# Substitutions in a minibinder against cyanobacterial MazF

The starting design is a 73-residue minibinder, modelled with its second and third helices against MazF, the toxin of the MazE/MazF system, from Cyanophyceae.

Target sequence: MQNYQPGSVILLKLPFSDAVTFKLRPVLLLLDTGDNDVIVARITSQITQTAFDVEIIEWQQAGLMRPSVVRLHKLNTVEKRLLERQLGTLQSNDWEKVRQHINQIWSSI

Starting design: NKLLDKLEKEASGKKKAGKKSYKKFAKFAKKIKKKLKKAKLSKKDRKRGRRIYLRAALSPVYSFLNSSSSSSQ

Predicted structure:
């Protein structure tokens, strides 16, 4: 299995409701649990942003094709086999913003 | 809602995730998400359920980010 580090930007294989087709969607790896599972946050290029969103400033360097945000309320625990391919890694400034925002969310819940 | 009451009580009985408990919290978060999806909750209850889920899922992430990151290069 591919080992990924927290901060990695990875394509996640998501099946559609018909279970035959699937969609690849970028996610940010937050934690490798040391099992077959990882905790990830959704990455999206949608214009609308919420209080849970962290803008990725250096999106090109992270391997993304468009300006994007991390949606920290859209977490998934997924099997590592669903991780298709690593696109890159968040730059340190963007990763620090994610870390700080996670701490803020944790304090509020 | 009895499901949410049970899940919230179970979540509140857990300590913060430490390095040795990441698997436990990740499995609990998967359980919560599966049960919430199956329950077909009202809009109000879905919001409450999401908060319960986030507490379980973020606990190991928060613990990891605040335990060793200051020594990284």
């Amino acid at each position: 299995m591919q080992n990924y580090q927290p901060g990695s930007v990875i394509l996640l294989k998501l099946p559609f409701s018909d279970a035959v087709t699937f969609k690849l969607r970028p996610v940010l790896l937050l934690l490798d649990t040391g099992d077959n599972d990882v905790i990830v946050a959704r990455i999206t290029s949608q214009i609308t942003q919420t209080a849970f969103d962290v803008e990725i400033i250096e999106w090109q360097q992270a391997g993304l094709m468009r300006p994007s945000v991390v949606r920290l309320h859209k977490l998934n625990t997924v099997e590592k086999r669903l991780l298709e391919r690593q696109l890159g890694t968040l730059q340190s400034n963007d990763w620090e913003k994610v870390r700080q925002h996670i701490n803020q969310i944790w304090s509020s819940i | 809602n009895k499901l949410l009451d049970k899940l919230e009580k179970e979540a509140s009985g857990k300590k913060k995730a430490g390095k040795k408990s990441y698997k436990k919290f990740a499995k609990f978060a998967k359980k919560i998400k599966k049960k919430l999806k199956k329950a077909k909750l009202s809009k109000k209850d879905r919001k409450r359920g999401r908060r319960i889920y986030l507490r379980a899922a973020l606990s190991p992430v928060y613990s990891f980010l605040n335990s060793s990151s200051s020594s990284s290069q």

On binder helix 3, Leu54, Leu58, Val61, Phe64 and Leu65 cover a largely hydrophobic target surface that includes Leu31, Leu75, Ile102 and Trp106. Helix 2 meets a more polar edge, where binder Lys30 forms a salt bridge with target Asp37. All structures and outcomes here come from computation, not from an assay.

## Ala29Thr and Val61Tyr

With Ala29Thr and Val61Tyr, predicted affinity falls sharply. Binder Ala29 only grazes target Thr77, whereas Val61 nestles among target Leu30, Leu31, Ile39 and Ile102. Tyrosine may be too large for that site, but the mutant cannot be placed reliably, and neither substitution is tested alone.

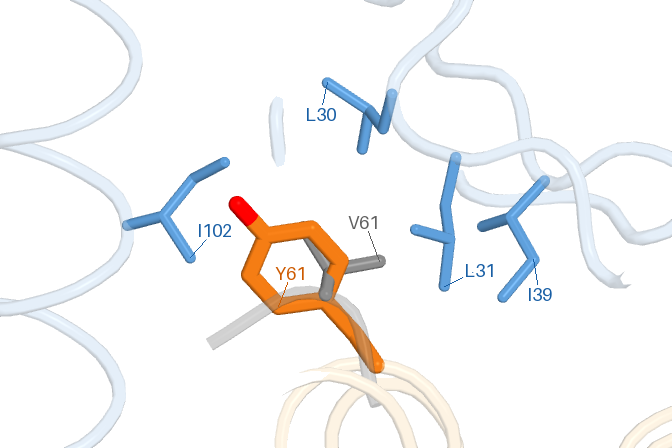
Val61Tyr among target Leu30, Leu31, Ile39 and Ile102, with the old side chain gray, the new one orange and target residues blue. The close-ups each come from a single predicted structure, whose polar contacts are dashed; a bond that most other predictions lack is treated as absent in the text.

## Lys33Gln and Tyr62His

The Lys33Gln/Tyr62His mutant is expected to be a stronger binder and becomes the best design so far. Position 33 trades a hydrogen bond to target Asn76 for packing and a backbone hydrogen bond at Thr77. Binder His62, like the tyrosine, touches target Asn103 and Trp106. The glutamine's new contacts may help, though either substitution could be responsible.

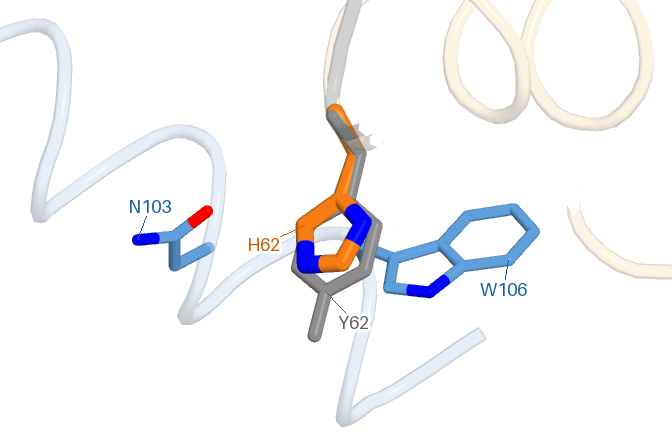
Tyr62His beside target Asn103 and Trp106.

## Leu54Phe and His62Asp

Together, Leu54Phe and His62Asp are predicted to destabilize the complex severely. One enlarges a side chain lying against target His73 and Leu75, and the other brings a negative charge near Asn103 and Trp106. No dependable binding geometry emerges to explain the loss.

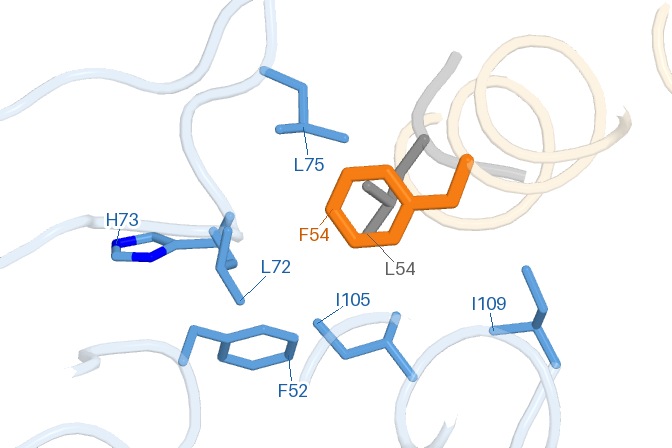
Leu54Phe near target Phe52, His73, Leu75 and Ile105.

## Arg55Glu and Leu65Phe

Arg55Glu with Leu65Phe gives a much weaker predicted binder. Binder Arg55 rests against target Ile109, and Leu65 against target Trp95 and Arg99. Charge reversal or crowding by the ring could be at fault, but the mutant's placement is too uncertain to tell.

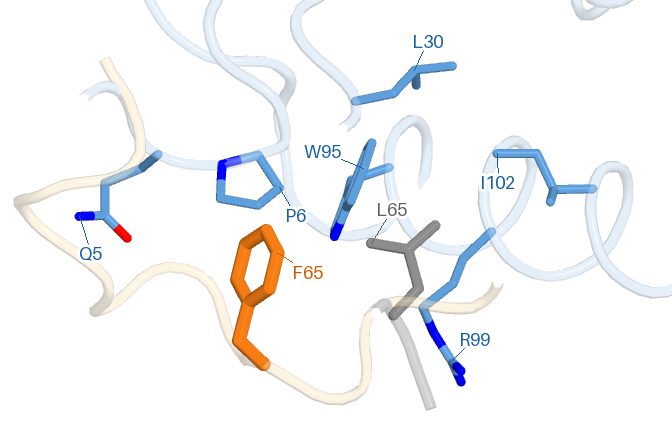
Leu65Phe, overlaid on the earlier design's pose, near target Pro6, Trp95, Arg99 and Ile102.

## Lys23Gln and His62Asp

Lys23Gln and His62Asp leave predicted affinity about level and are not kept. Binder Gln23 preserves a hydrogen bond to the target Thr33 backbone, while Asp62 stays against target Asn103 and Trp106 and adds a hydrogen bond to the former. Aspartate is therefore tolerated in this combination.

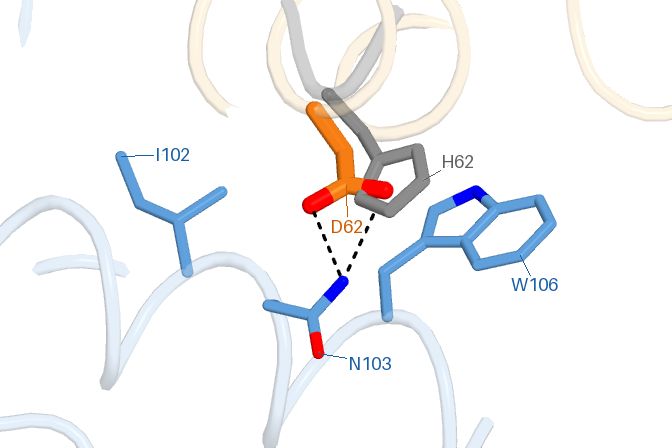
His62Asp beside target Ile102, Asn103 and Trp106.

## Lys23Leu and Pro60Tyr

Predicted affinity falls with Lys23Leu and Pro60Tyr. Leucine still touches target Thr33 but cannot supply lysine's hydrogen bond. The tyrosine reaches target Ile39 as well as Leu31, while binder Leu58 and Leu65 lose their packing against target Trp106 and Arg99, respectively. The larger ring may shift helix 3.

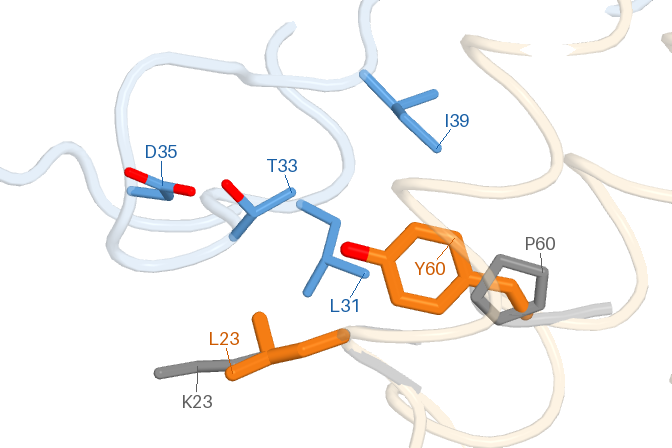
Pro60Tyr and Lys23Leu with target Leu31, Thr33, Asp35 and Ile39.

## His62Gln

His62Gln makes little difference to predicted affinity, so histidine stays. Glutamine keeps the contact with target Trp106 and gives up the one with Asn103, suggesting that the latter is dispensable at this position.

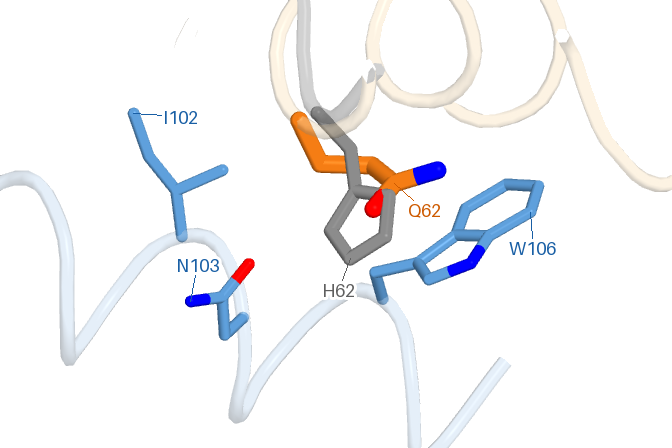
His62Gln beside target Ile102, Asn103 and Trp106.

## Lys30Arg

The Lys30Arg mutant is expected to bind about equally well and is set aside. Both positively charged side chains lie against target Asp37 and Thr77 and form the salt bridge with Asp37, so they appear interchangeable here.

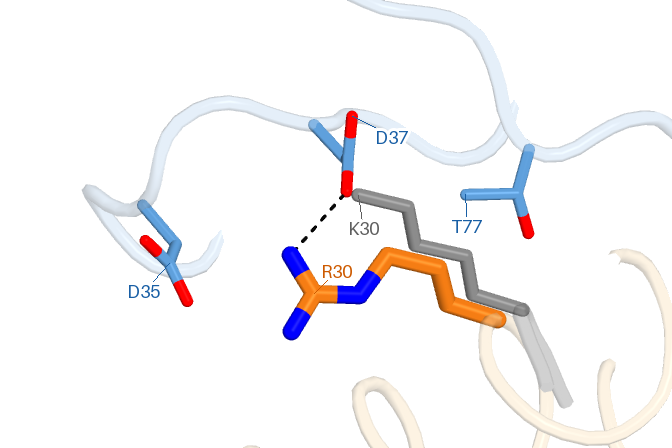
Lys30Arg near target Asp35, Asp37 and Thr77.

## Ala57Met and Phe64Leu

Ala57Met and Phe64Leu are predicted to destabilize the complex. Alanine touches only target Ile39; methionine also reaches Leu75, Asn76 and Thr77, perhaps displacing binder Gln33, which loses its hold on Thr77. Meanwhile, the smaller binder Leu64 keeps target Leu31 but loses Pro6. Either loss could matter.

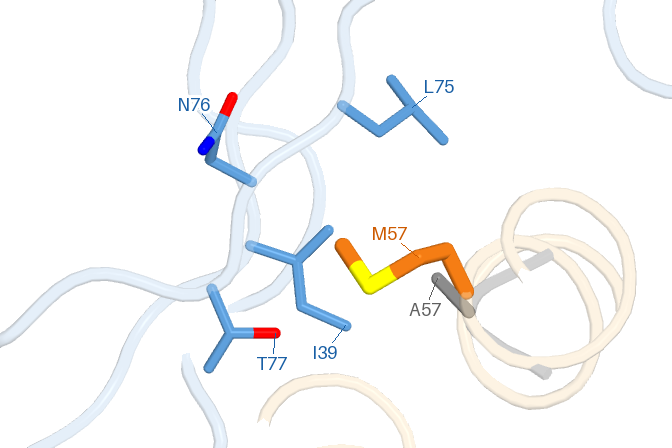
Ala57Met among target Ile39, Leu75, Asn76 and Thr77.

## Arg50Lys and Ser59Thr

Predicted affinity holds steady with Arg50Lys and Ser59Thr, and neither is carried forward. Lysine retains a positive charge near target Lys74, so any repulsion probably persists. Threonine only brushes target Trp106, against which the serine packs.

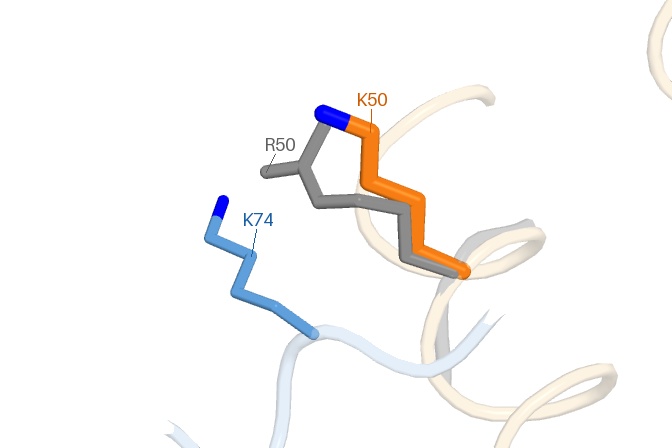
Arg50Lys near target Lys74.

## Gln33Ile and Phe64Leu

A weaker binder is expected from Gln33Ile with Phe64Leu. Nonpolar isoleucine forfeits the hydrogen bond and packing at target Thr77 and scarcely reaches Asn76, while leucine again misses target Pro6. Both mutants carrying Phe64Leu lose these contacts, so their contributions remain entangled.

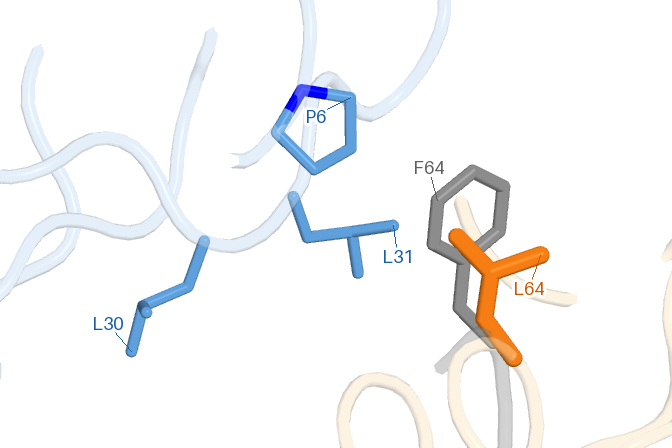
Phe64Leu beside target Pro6, Leu30 and Leu31.

## His62Gln and Phe64Tyr

Predicted affinity rises with His62Gln and Phe64Tyr, and both enter the best design so far. Glutamine stays against target Trp106, tyrosine preserves the ring's contacts with target Pro6 and Leu31, and binder Leu65 now also reaches Pro6. Since His62Gln alone is neutral, the tyrosine probably drives the gain, although no hydrogen bond from its hydroxyl to the target appears.

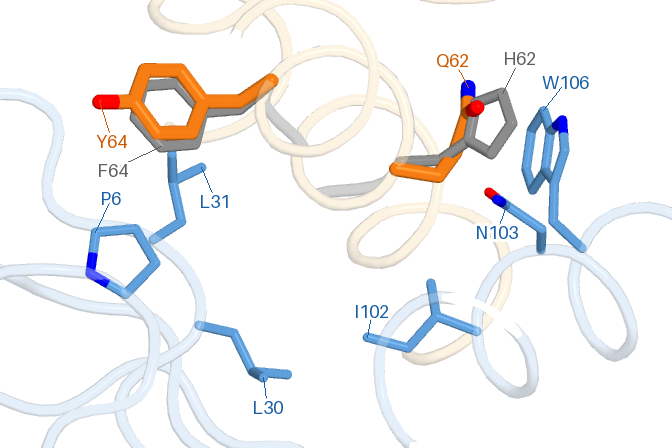
Phe64Tyr and His62Gln with target Pro6, Leu31, Asn103 and Trp106.

## Tyr53Gln and Tyr64Trp

Tyr53Gln and Tyr64Trp lower predicted affinity. Binder Tyr53 lies against target Leu75 and Asn76 and hydrogen-bonds to both the backbone and side chain of Thr77; glutamine offers only a bond to the Leu75 backbone. Tryptophan retains target Pro6 and Leu31, though binder Leu65 loses Pro6. Removing Tyr53 is a plausible but unisolated cause.

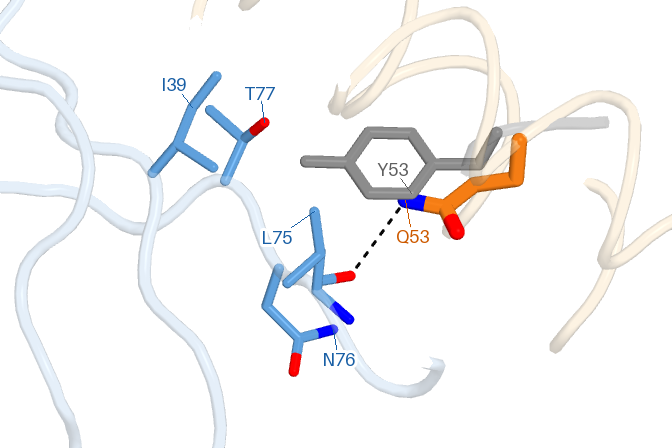
Tyr53Gln among target Ile39, Leu75, Asn76 and Thr77.

## Leu54Phe

On its own, Leu54Phe leaves the predicted stability of the complex essentially unchanged and is not retained. The ring adds target Ile105 to the contacts with His73 and Leu75. However, binder Leu58 loses target Leu75 and binder Val61 loses target Ile102, which may cancel the benefit.

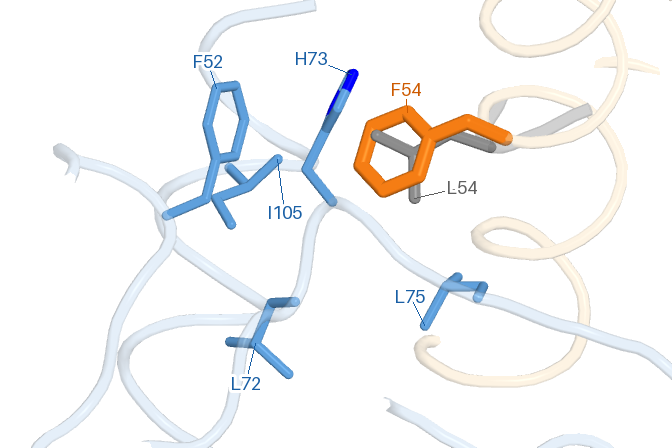
Leu54Phe among target Phe52, Leu72, His73, Leu75 and Ile105.

## Ile32Val and Leu54Phe

Ile32Val and Leu54Phe together are predicted to stabilize the complex, giving a new best design so far. The ring now touches target Phe52 alongside His73, Leu75 and Ile105. Ile32Val distinguishes this mutant from the preceding one, yet neither residue at binder position 32 contacts the target consistently. It may act indirectly, through the packing of the binder's helices.

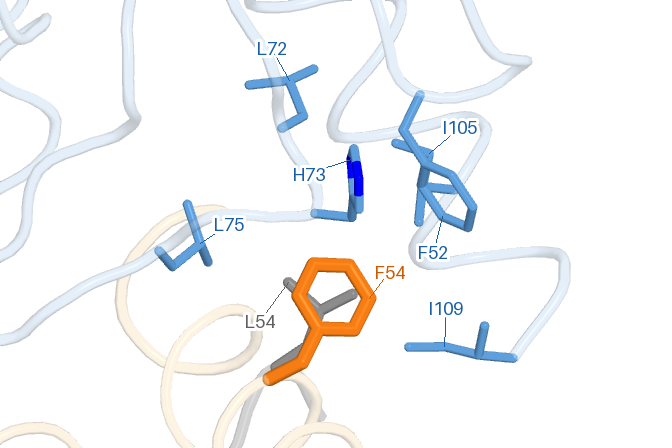
Leu54Phe with target Phe52, His73, Leu75, Ile105 and Ile109.

## Ser63Phe

Ser63Phe raises predicted affinity and is carried forward. Neither serine nor phenylalanine at this helix 3 position makes a lasting contact with the target, and binder Phe54 loses target Phe52. The contacts do not explain the gain.

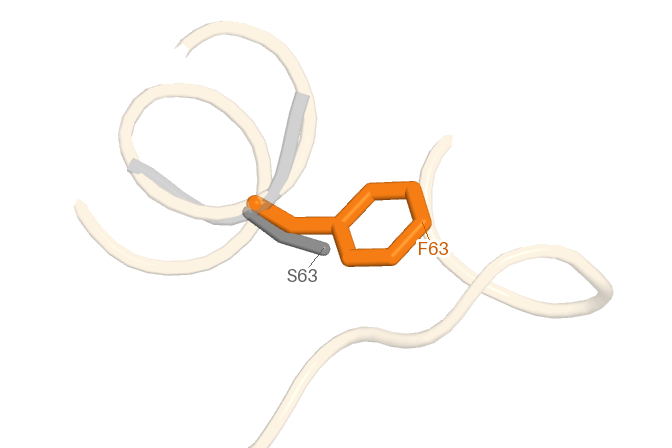
Ser63Phe, with no target residue close enough to be drawn.

## Ser59Thr

The Ser59Thr mutant is expected to be a far weaker binder. Packing against target Trp106 gives way to a hydrogen bond, and binder Lys15 gains contacts with target Trp106 and Ile109. Binder Asn66 loses its hydrogen bond to target Asn103, and binder Tyr22 leaves target Thr33. The added methyl group may disturb the fit, but its earlier tolerance alongside Arg50Lys implies that the cost depends on the surrounding sequence.

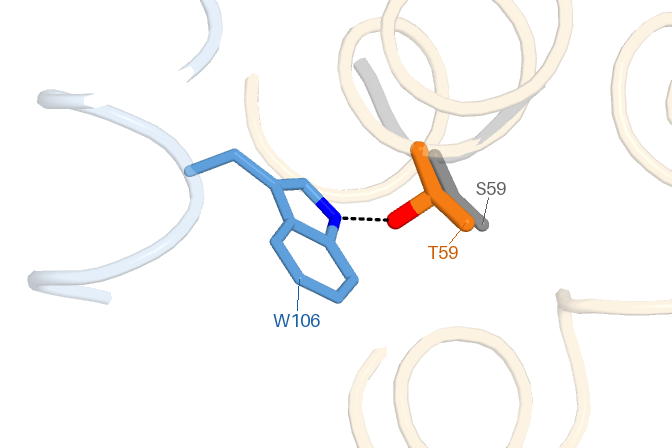
Ser59Thr beside target Trp106.

## Lys30Arg and Ser59Thr

With Lys30Arg and Ser59Thr, predicted affinity falls steeply. Arginine forms salt bridges with target Glu79 as well as Asp37, and threonine rests against target Trp106, but binder Asn66 again loses its bond to target Asn103. Ser59Thr is the likely cause, since it produces a large predicted loss by itself.

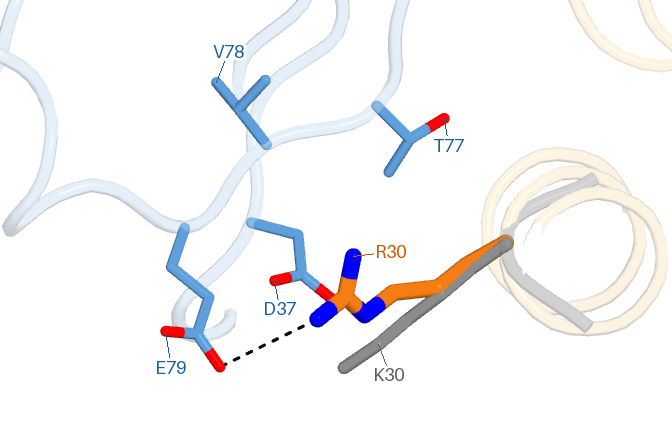
Lys30Arg near target Asp37, Thr77, Val78 and Glu79.

## The final design and what MazF wants

The best design overall carries Ile32Val, Lys33Gln, Leu54Phe, Tyr62Gln, Ser63Phe and Phe64Tyr. It is expected to be a far stronger binder than the starting design, and its interface is modelled with confidence.

Final design: NKLLDKLEKEASGKKKAGKKSYKKFAKFAKKVQKKLKKAKLSKKDRKRGRRIYFRAALSPVQFYLNSSSSSSQ

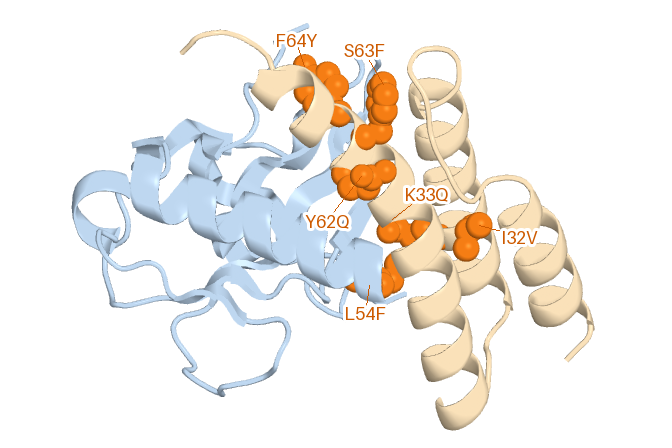
The final complex, with the target pale blue, the binder pale orange and side chains that differ from the start as orange spheres.

The predictions favor a largely hydrophobic face on binder helix 3. Compact Val61 fits against target Leu30, Leu31 and Ile39, and binder Leu58 and Leu65 meet target Trp106 and Trp95, respectively. An aromatic ring at binder position 64, preferably tyrosine, covers target Pro6 and Leu31. Binder Phe54 is favored in combination with Val32, and Phe63 helps without an evident contact.

At the polar edge, the predictions favor a positive charge at binder position 30 for target Asp37, with binder Gln33 and Tyr53 hydrogen-bonding to target Thr77. Binder position 62 accepts several polar side chains against target Trp106, while position 59 is best left as serine in the final sequence.

Beyond threonine at 59, the predictions caution against added bulk at binder positions 57, 60, 61 and 65, charge reversal at 55, and loss of the rings at 53 and 64 or the hydrogen bond at 33. These further cautions are tentative, because each comes from paired substitutions.